Interviewer: The target is archaeal large ribosomal subunit protein uL13: MVIDAEGKILGRLASFVAKQLLEGKRIAIVNAEKAVITGNPKTILEKYQKRRSIEGKPKPTKGPVQPRAPDRIVWKTIRGMLPMKKAKGREALRRLRVFIGVPPELKKVEVFELPFEYTVENLRPKKQKKEVTVYWLAKSLGWRG

The starting design is a 66-residue minibinder: DRYRRDVLVWLLERYLDELREAGEAESEEEAAARRVRREAILRAISRLLGIDPEKVEEIIRRFLAQ

Predicted complex (target, then binder):
Amino acid sequence: MVIDAEGKILGRLASFVAKQLLEGKRIAIVNAEKAVITGNPKTILEKYQKRRSIEGKPKPTKGPVQPRAPDRIVWKTIRGMLPMKKAKGREALRRLRVFIGVPPELKKVEVFELPFEYTVENLRPKKQKKEVTVYWLAKSLGWRG
Amino acid sequence: DRYRRDVLVWLLERYLDELREAGEAESEEEAAARRVRREAILRAISRLLGIDPEKVEEIIRRFLAQ
Repeated sequence: MVIDAEGKILGRLASFVAKQLLEGKRIAIVNAEKAVITGNPKTILEKYQKRRSIEGKPKPTKGPVQPRAPDRIVWKTIRGMLPMKKAKGREALRRLRVFIGVPPELKKVEVFELPFEYTVENLRPKKQKKEVTVYWLAKSLGWRG
Repeated sequence: DRYRRDVLVWLLERYLDELREAGEAESEEEAAARRVRREAILRAISRLLGIDPEKVEEIIRRFLAQ
């Protein structure tokens, strides 16, 4: 199953993907940088910067580094919705691949249309709202791509 | 090269899924459609690795026979 993240609310997309992964589906997300987060840009950036500060304190230890790249931001959001304490959750995460843009090799071999058209409508903004892309967020966090 | 590795792993996993589903196909039409998809996946792996599709298929077949 290939899911195009363009124009889809990250939190809603991640919840849907987490459910499908737990059902045993293999999922590739494309255009991860084009997913959206609703809300005030300043508030969103402050929230993600705070997460980086808490987990990425300047102590040079073996602790995890918070992701800046769009594909890692999306991946971590989905991981946060999986039962990682259980083997089933860890195995579900292994069935997930997340890509920036669309890999050319996938365009001719995968159907990029979502198979669940009714649930896809719930993944898009329904009203005019302030929103940012994961691309904008990644760049604001220091991603160089 | 994480990006290329992840694309390759995805294509290989999809090839194996289509092969398994073809063995479980309920009709000759379904099995034929899955074969066409496997051939398209082989060509994509071939382009990614720079190896002829027939060689890629042989490598996969040998791996599965272990």

How does it sit?

Designer: Its first helix lies across the target's strands and a neighboring short helix. Binder Trp10 nestles among target Arg26, Ile27, Ala28, Arg97 and Leu106, while the second helix reaches target Glu105 and Val109. All structures and binding changes here are computed, not measured.

Interviewer: Take W10I+L11W+R14H+A40I. Binder Trp10 and Arg14 bond to target Glu110, and Leu11 and Ala40 graze target Val109.

Designer: That mutant is predicted to be strongly deleterious, with no reliable pose. Shrinking Trp10 may empty the interface's center, though any swap could contribute.

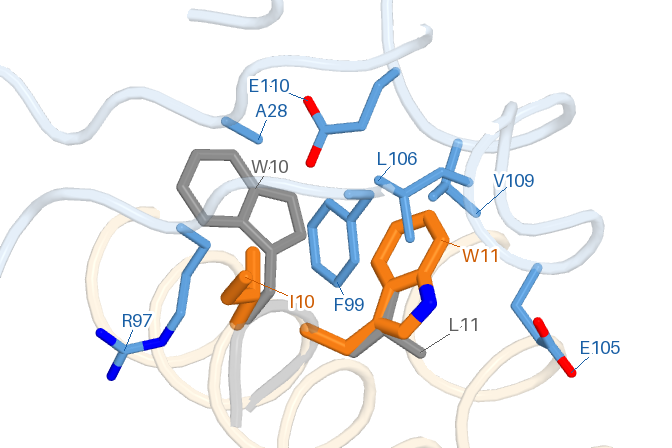
W10I and L11W overlaid on the earlier pose near target Ala28, Arg97 and Leu106, with old side chains gray, new ones orange and target residues blue. Here and below, any dashes link polar atoms that lie close in one sampled model; a bond that most other predictions lack is treated as absent in the text.

Interviewer: What about W10F+A44G? Trp10 is that central residue, and Ala44 brushes target Glu105 and Val109.

Designer: The prediction is deleterious. Phe10 keeps most neighbors but loses target Glu110, and salt bridges from binder Glu13 and Arg14 break. The smaller ring probably fills the site less well.

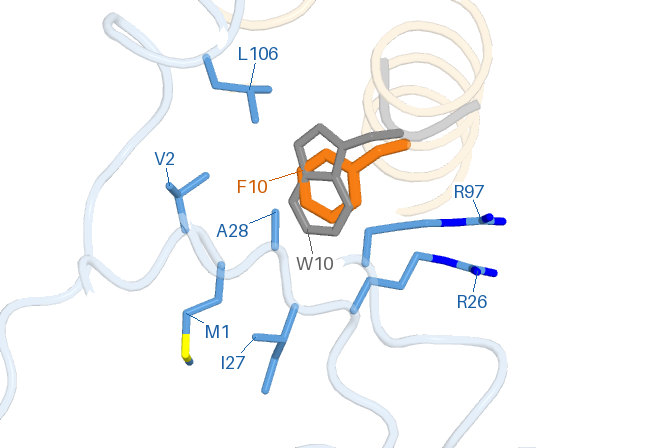
W10F beside target Arg26, Ala28 and Arg97.

Interviewer: And Y3Q+V7S? Both old residues rest on target Phe99 and Pro103, and Val7 also meets Glu105.

Designer: It is predicted to be beneficial and becomes the current lead. Gln3 hydrogen-bonds to the target's Ile100 backbone, and Ser7 to Glu105. Trp10 loses its Glu110 bond but reaches target Met1 and Val2. Polar groups seem to suit this edge, where hydrogen-bond partners are available.

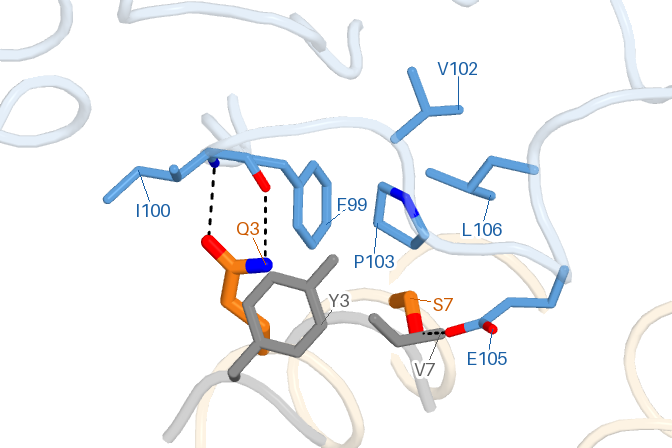
Y3Q and V7S near target Phe99, Ile100 and Glu105.

Interviewer: Consider V9F+A40F+L48F. Val9 skims target Arg97, Ala40 skims Val109, and Leu48 leans on Glu105.

Designer: Strongly deleterious, by prediction. Phe40 gains packing against target Lys108 and Val109, but the bridge from binder Arg14 to target Glu110 goes. The added bulk may shift the helices.

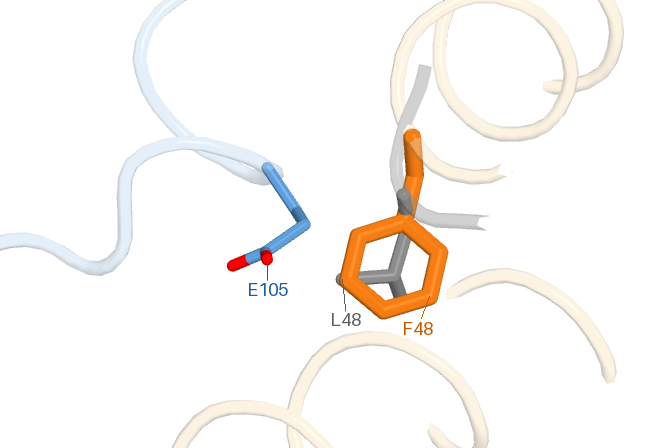
L48F beside target Glu105.

Interviewer: How about S7I+L11K+R14W? Ser7 bonds to target Glu105, Leu11 contacts Leu106 and Val109, and Arg14 pairs with Glu110.

Designer: This is predicted to be highly deleterious, leaving no dependable pose. Ile7 cannot make serine's hydrogen bond, and Lys11 would put charge against hydrophobic neighbors.

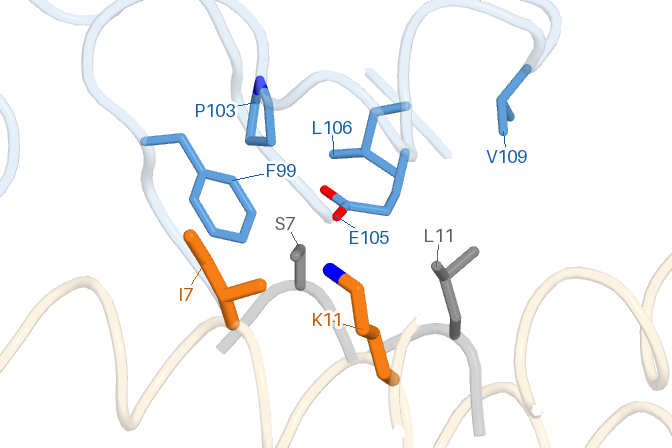
S7I and L11K near target Glu105, Leu106 and Val109.

Interviewer: Q3D+D6E+V9A+L48Y? Gln3 bonds to target Ile100, Asp6 pairs with Arg97, Val9 brushes that arginine, and Leu48 meets Glu105.

Designer: The model predicts a severely deleterious change and settles on no placement. Asp3 lacks glutamine's donor group, and the longer Glu6 might misalign the salt bridge.

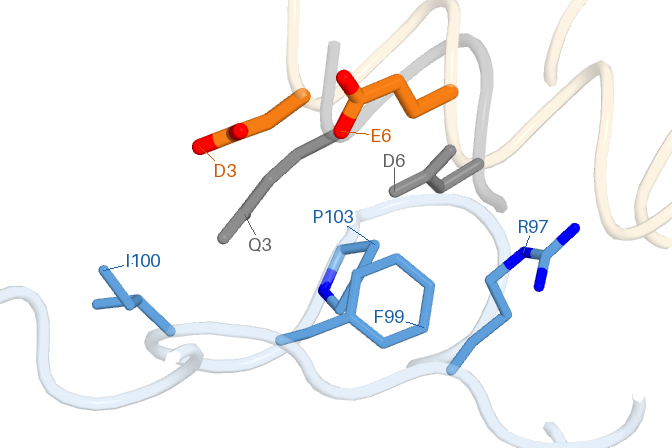
Q3D and D6E near target Arg97, Phe99 and Ile100.

Interviewer: Take R14K+D17V+A40Q. Arg14 bridges to target Glu110 and Asp17 to Arg26, while Ala40 lies near Val109.

Designer: Its predicted effect is strongly deleterious, and its pose is uncertain. Valine cannot pair with target Arg26, which is one plausible cause.

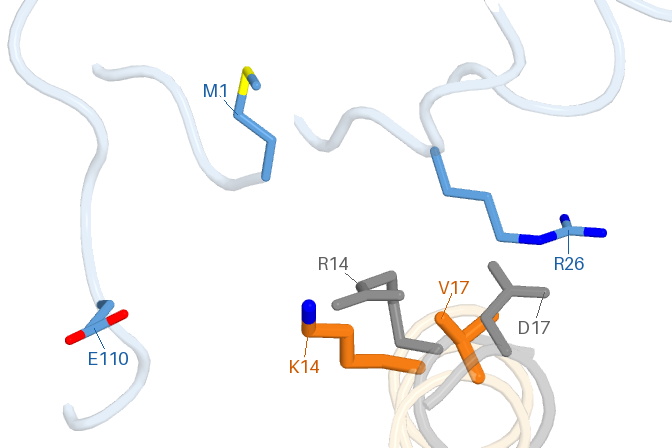
R14K and D17V near target Arg26 and Glu110.

Interviewer: What of R4H+S7F+I41L+L48F? Arg4, Ser7 and Leu48 surround target Glu105, and Ile41 grazes Val109 and Glu110.

Designer: It is predicted to be very deleterious, with no trustworthy complex. Phenylalanine may be too large for serine's space.

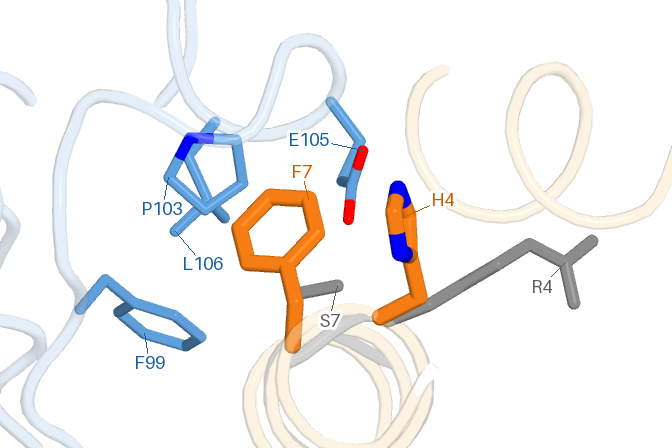
S7F and R4H overlaid on the earlier pose near target Phe99, Pro103 and Glu105.

Interviewer: And Q3M+R14A+L48H? Gln3 holds the target's Ile100 backbone, Arg14 touches Arg26 and Glu110, and Leu48 contacts Glu105.

Designer: The forecast is strongly deleterious, without a credible pose. Methionine matches glutamine's length but cannot replace its hydrogen bond, which may matter.

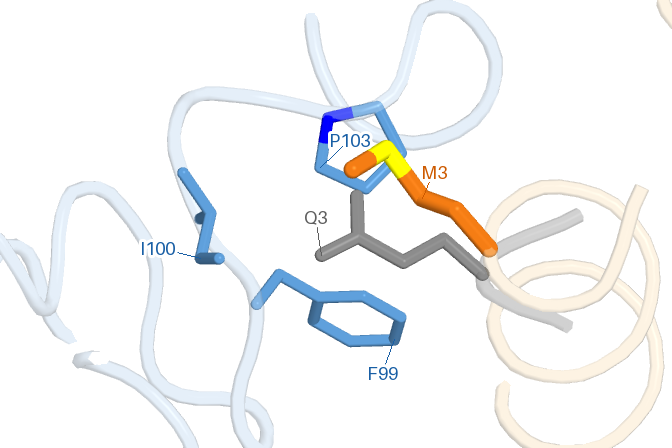
Q3M near target Phe99, Ile100 and Pro103.

Interviewer: S7D+W10V+L11Y+D17W? The old residues engage target Glu105, the patch around Ala28, Leu106 and Arg26, respectively.

Designer: That is predicted to be heavily deleterious, and no clear pose emerges. Asp7 would face another acid, and Val10 would cover far less surface.

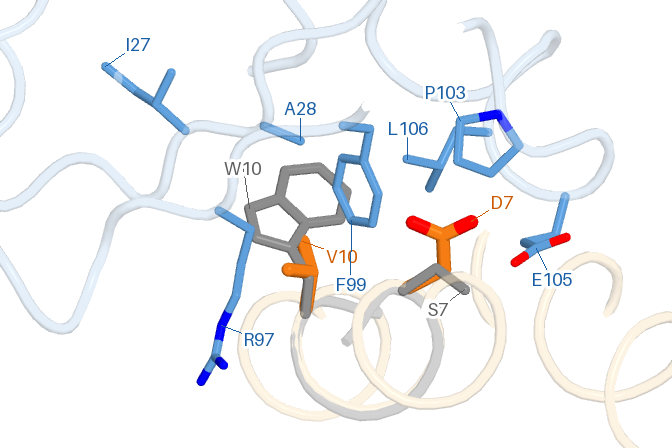
W10V and S7D overlaid on the earlier pose near target Ala28, Arg97 and Glu105.

Interviewer: Consider E13G+R43E+A44G+L48R. Glu13 bridges to target Arg26 and Arg97, Arg43 has no steady partner, and Ala44 and Leu48 adjoin Glu105.

Designer: The prediction is beneficial, making this the current lead. Gly13's backbone hydrogen-bonds to target Arg26, Glu43 pairs with Lys108, and binder Arg47 reaches Pro104. Arg48 only brushes Glu105, and Arg14 loses its salt bridge. Smaller side chains may let the helices settle closer, but no swap earns the credit alone.

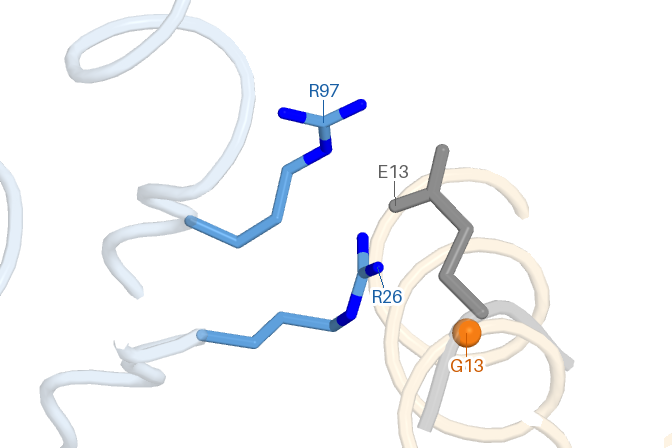
E13G near target Arg26 and Arg97.

Interviewer: How about D6V+L11F+R14H+D17L? Asp6 pairs with target Arg97, Leu11 meets Glu105 and Leu106, and Arg14 and Asp17 contact Arg26.

Designer: A strongly deleterious result is predicted, with no convincing placement. Removing both aspartates probably leaves the target's arginines poorly compensated.

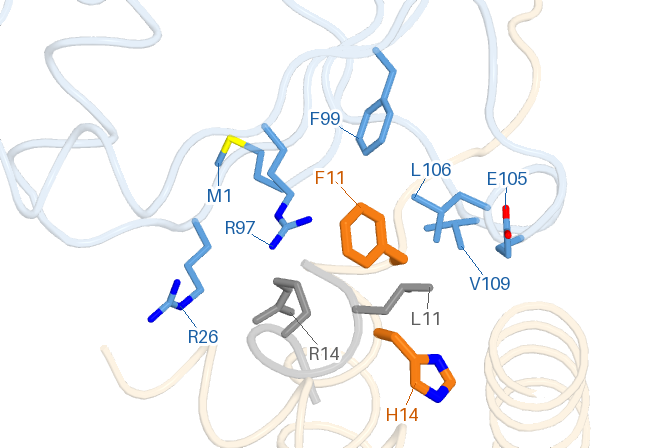
L11F and R14H near target Arg26, Glu105 and Leu106.

Interviewer: Take L12I+R14S+E43R. Leu12 has no lasting target contact, Arg14 lies against target Arg26, and Glu43 bridges to Lys108.

Designer: This mutant is predicted to be beneficial and takes over as the current lead. Ser14 scarcely meets target Arg26, while Ile12 and Arg43 have no steady partners. Binder Ser7 gains target Pro103, and binder Ile41 regains Val109. Removing a positive charge beside Arg26 may help, and the Lys108 bridge appears dispensable.

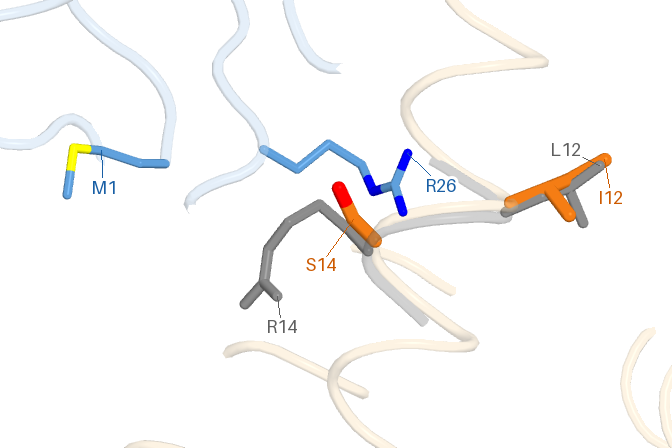
R14S and L12I near target Met1 and Arg26.

Interviewer: Q3I+D17E+R37H+R48Q? Gln3 bonds to target Ile100, Asp17 pairs with Arg26, Arg37 skims Glu110, and Arg48 now bridges to Glu105.

Designer: The expected effect is severely deleterious, with the pose unresolved. Giving up both Gln3's hydrogen bond and Arg48's charge could explain it.

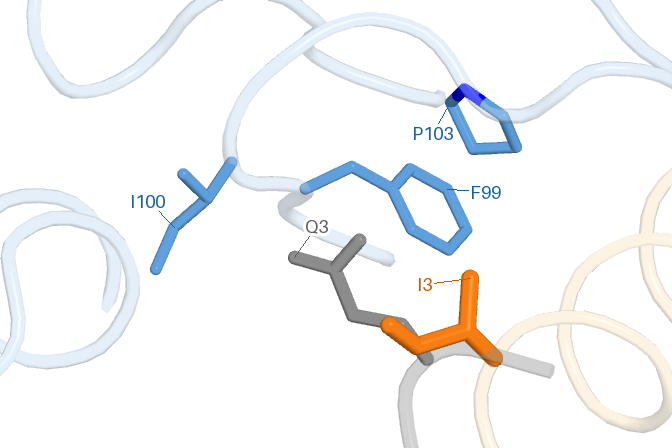
Q3I near target Phe99, Ile100 and Pro103.

Interviewer: And Q3Y+S7V+W10F+E39A? Gln3 and Ser7 bond to target Ile100 and Glu105, Trp10 spans the strands, and Glu39 has no steady partner.

Designer: It is predicted to be deleterious. Tyr3 and Val7 still cover target Phe99 and Pro103, but both hydrogen bonds vanish, and Phe10 misses Met1 and Arg97. Packing alone apparently doesn't compensate.

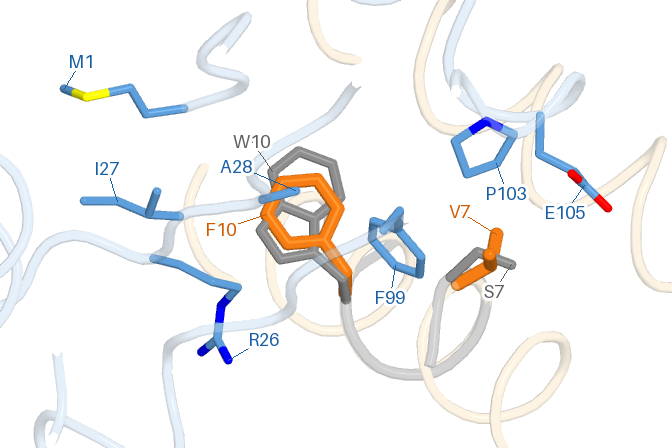
W10F and S7V near target Arg26, Phe99 and Glu105.

Interviewer: What about V9T+A33R? Val9 grazes target Arg97, and Ala33 makes no regular contact.

Designer: The prediction is neutral, so the current lead stays. Thr9 likewise grazes Arg97 and Arg33 finds no partner, suggesting both are peripheral.

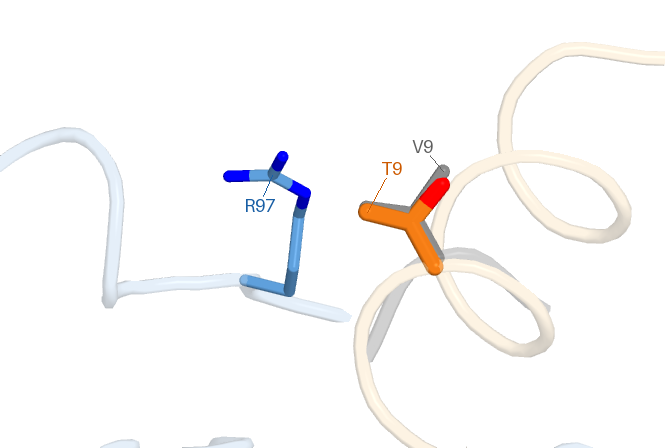
V9T beside target Arg97.

Interviewer: And V9T+E29R+A33R? Like Ala33, Glu29 lacks a steady target contact.

Designer: That too is predicted to be neutral, and isn't kept. Arg33 now pairs with target Glu110, but an exposed salt bridge may add little.

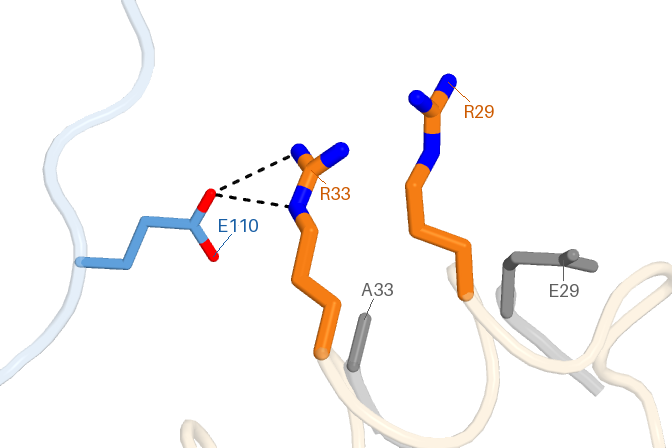
A33R and E29R with target Glu110.

Interviewer: Which design comes out best?

Designer: The one carrying Y3Q+V7S+L12I+E13G+R14S+A44G+L48R, with position 43 back to arginine. Its modelled interface is confident, and it is predicted to bind far better than the start: DRQRRDSLVWLIGSYLDELREAGEAESEEEAAARRVRREAILRGISRRLGIDPEKVEEIIRRFLAQ

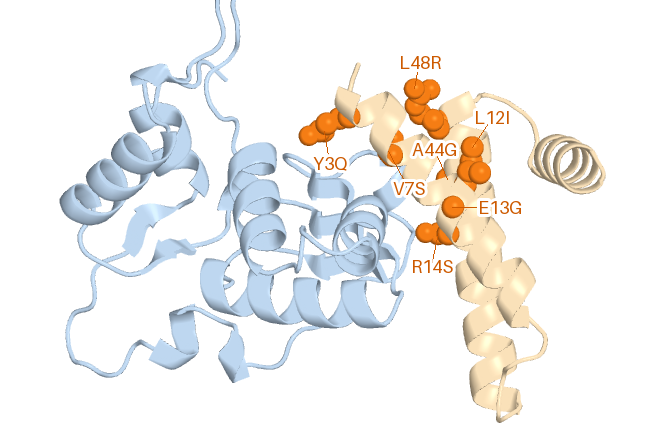
The final complex, with the target pale blue, the binder pale orange and side chains differing from the start as orange spheres.

Interviewer: What does this target want from a binder?

Designer: The predictions favor tryptophan at binder position 10, spread across the target's strands, with Leu11 against target Leu106. Around that center they favor polar partners: Gln3 for the target's Ile100 backbone, Ser7 and Arg48 for its Glu105, and Asp6 and Asp17 for its Arg97 and Arg26. Small residues at binder positions 13, 14 and 44 accompany predicted gains.

They disfavor shrinking Trp10, putting bulk at 7 or 11, and trading those polar partners for hydrophobic groups. Extra salt bridges at the rim bring no clear predicted benefit. Since every mutant combines swaps, these preferences remain inferences.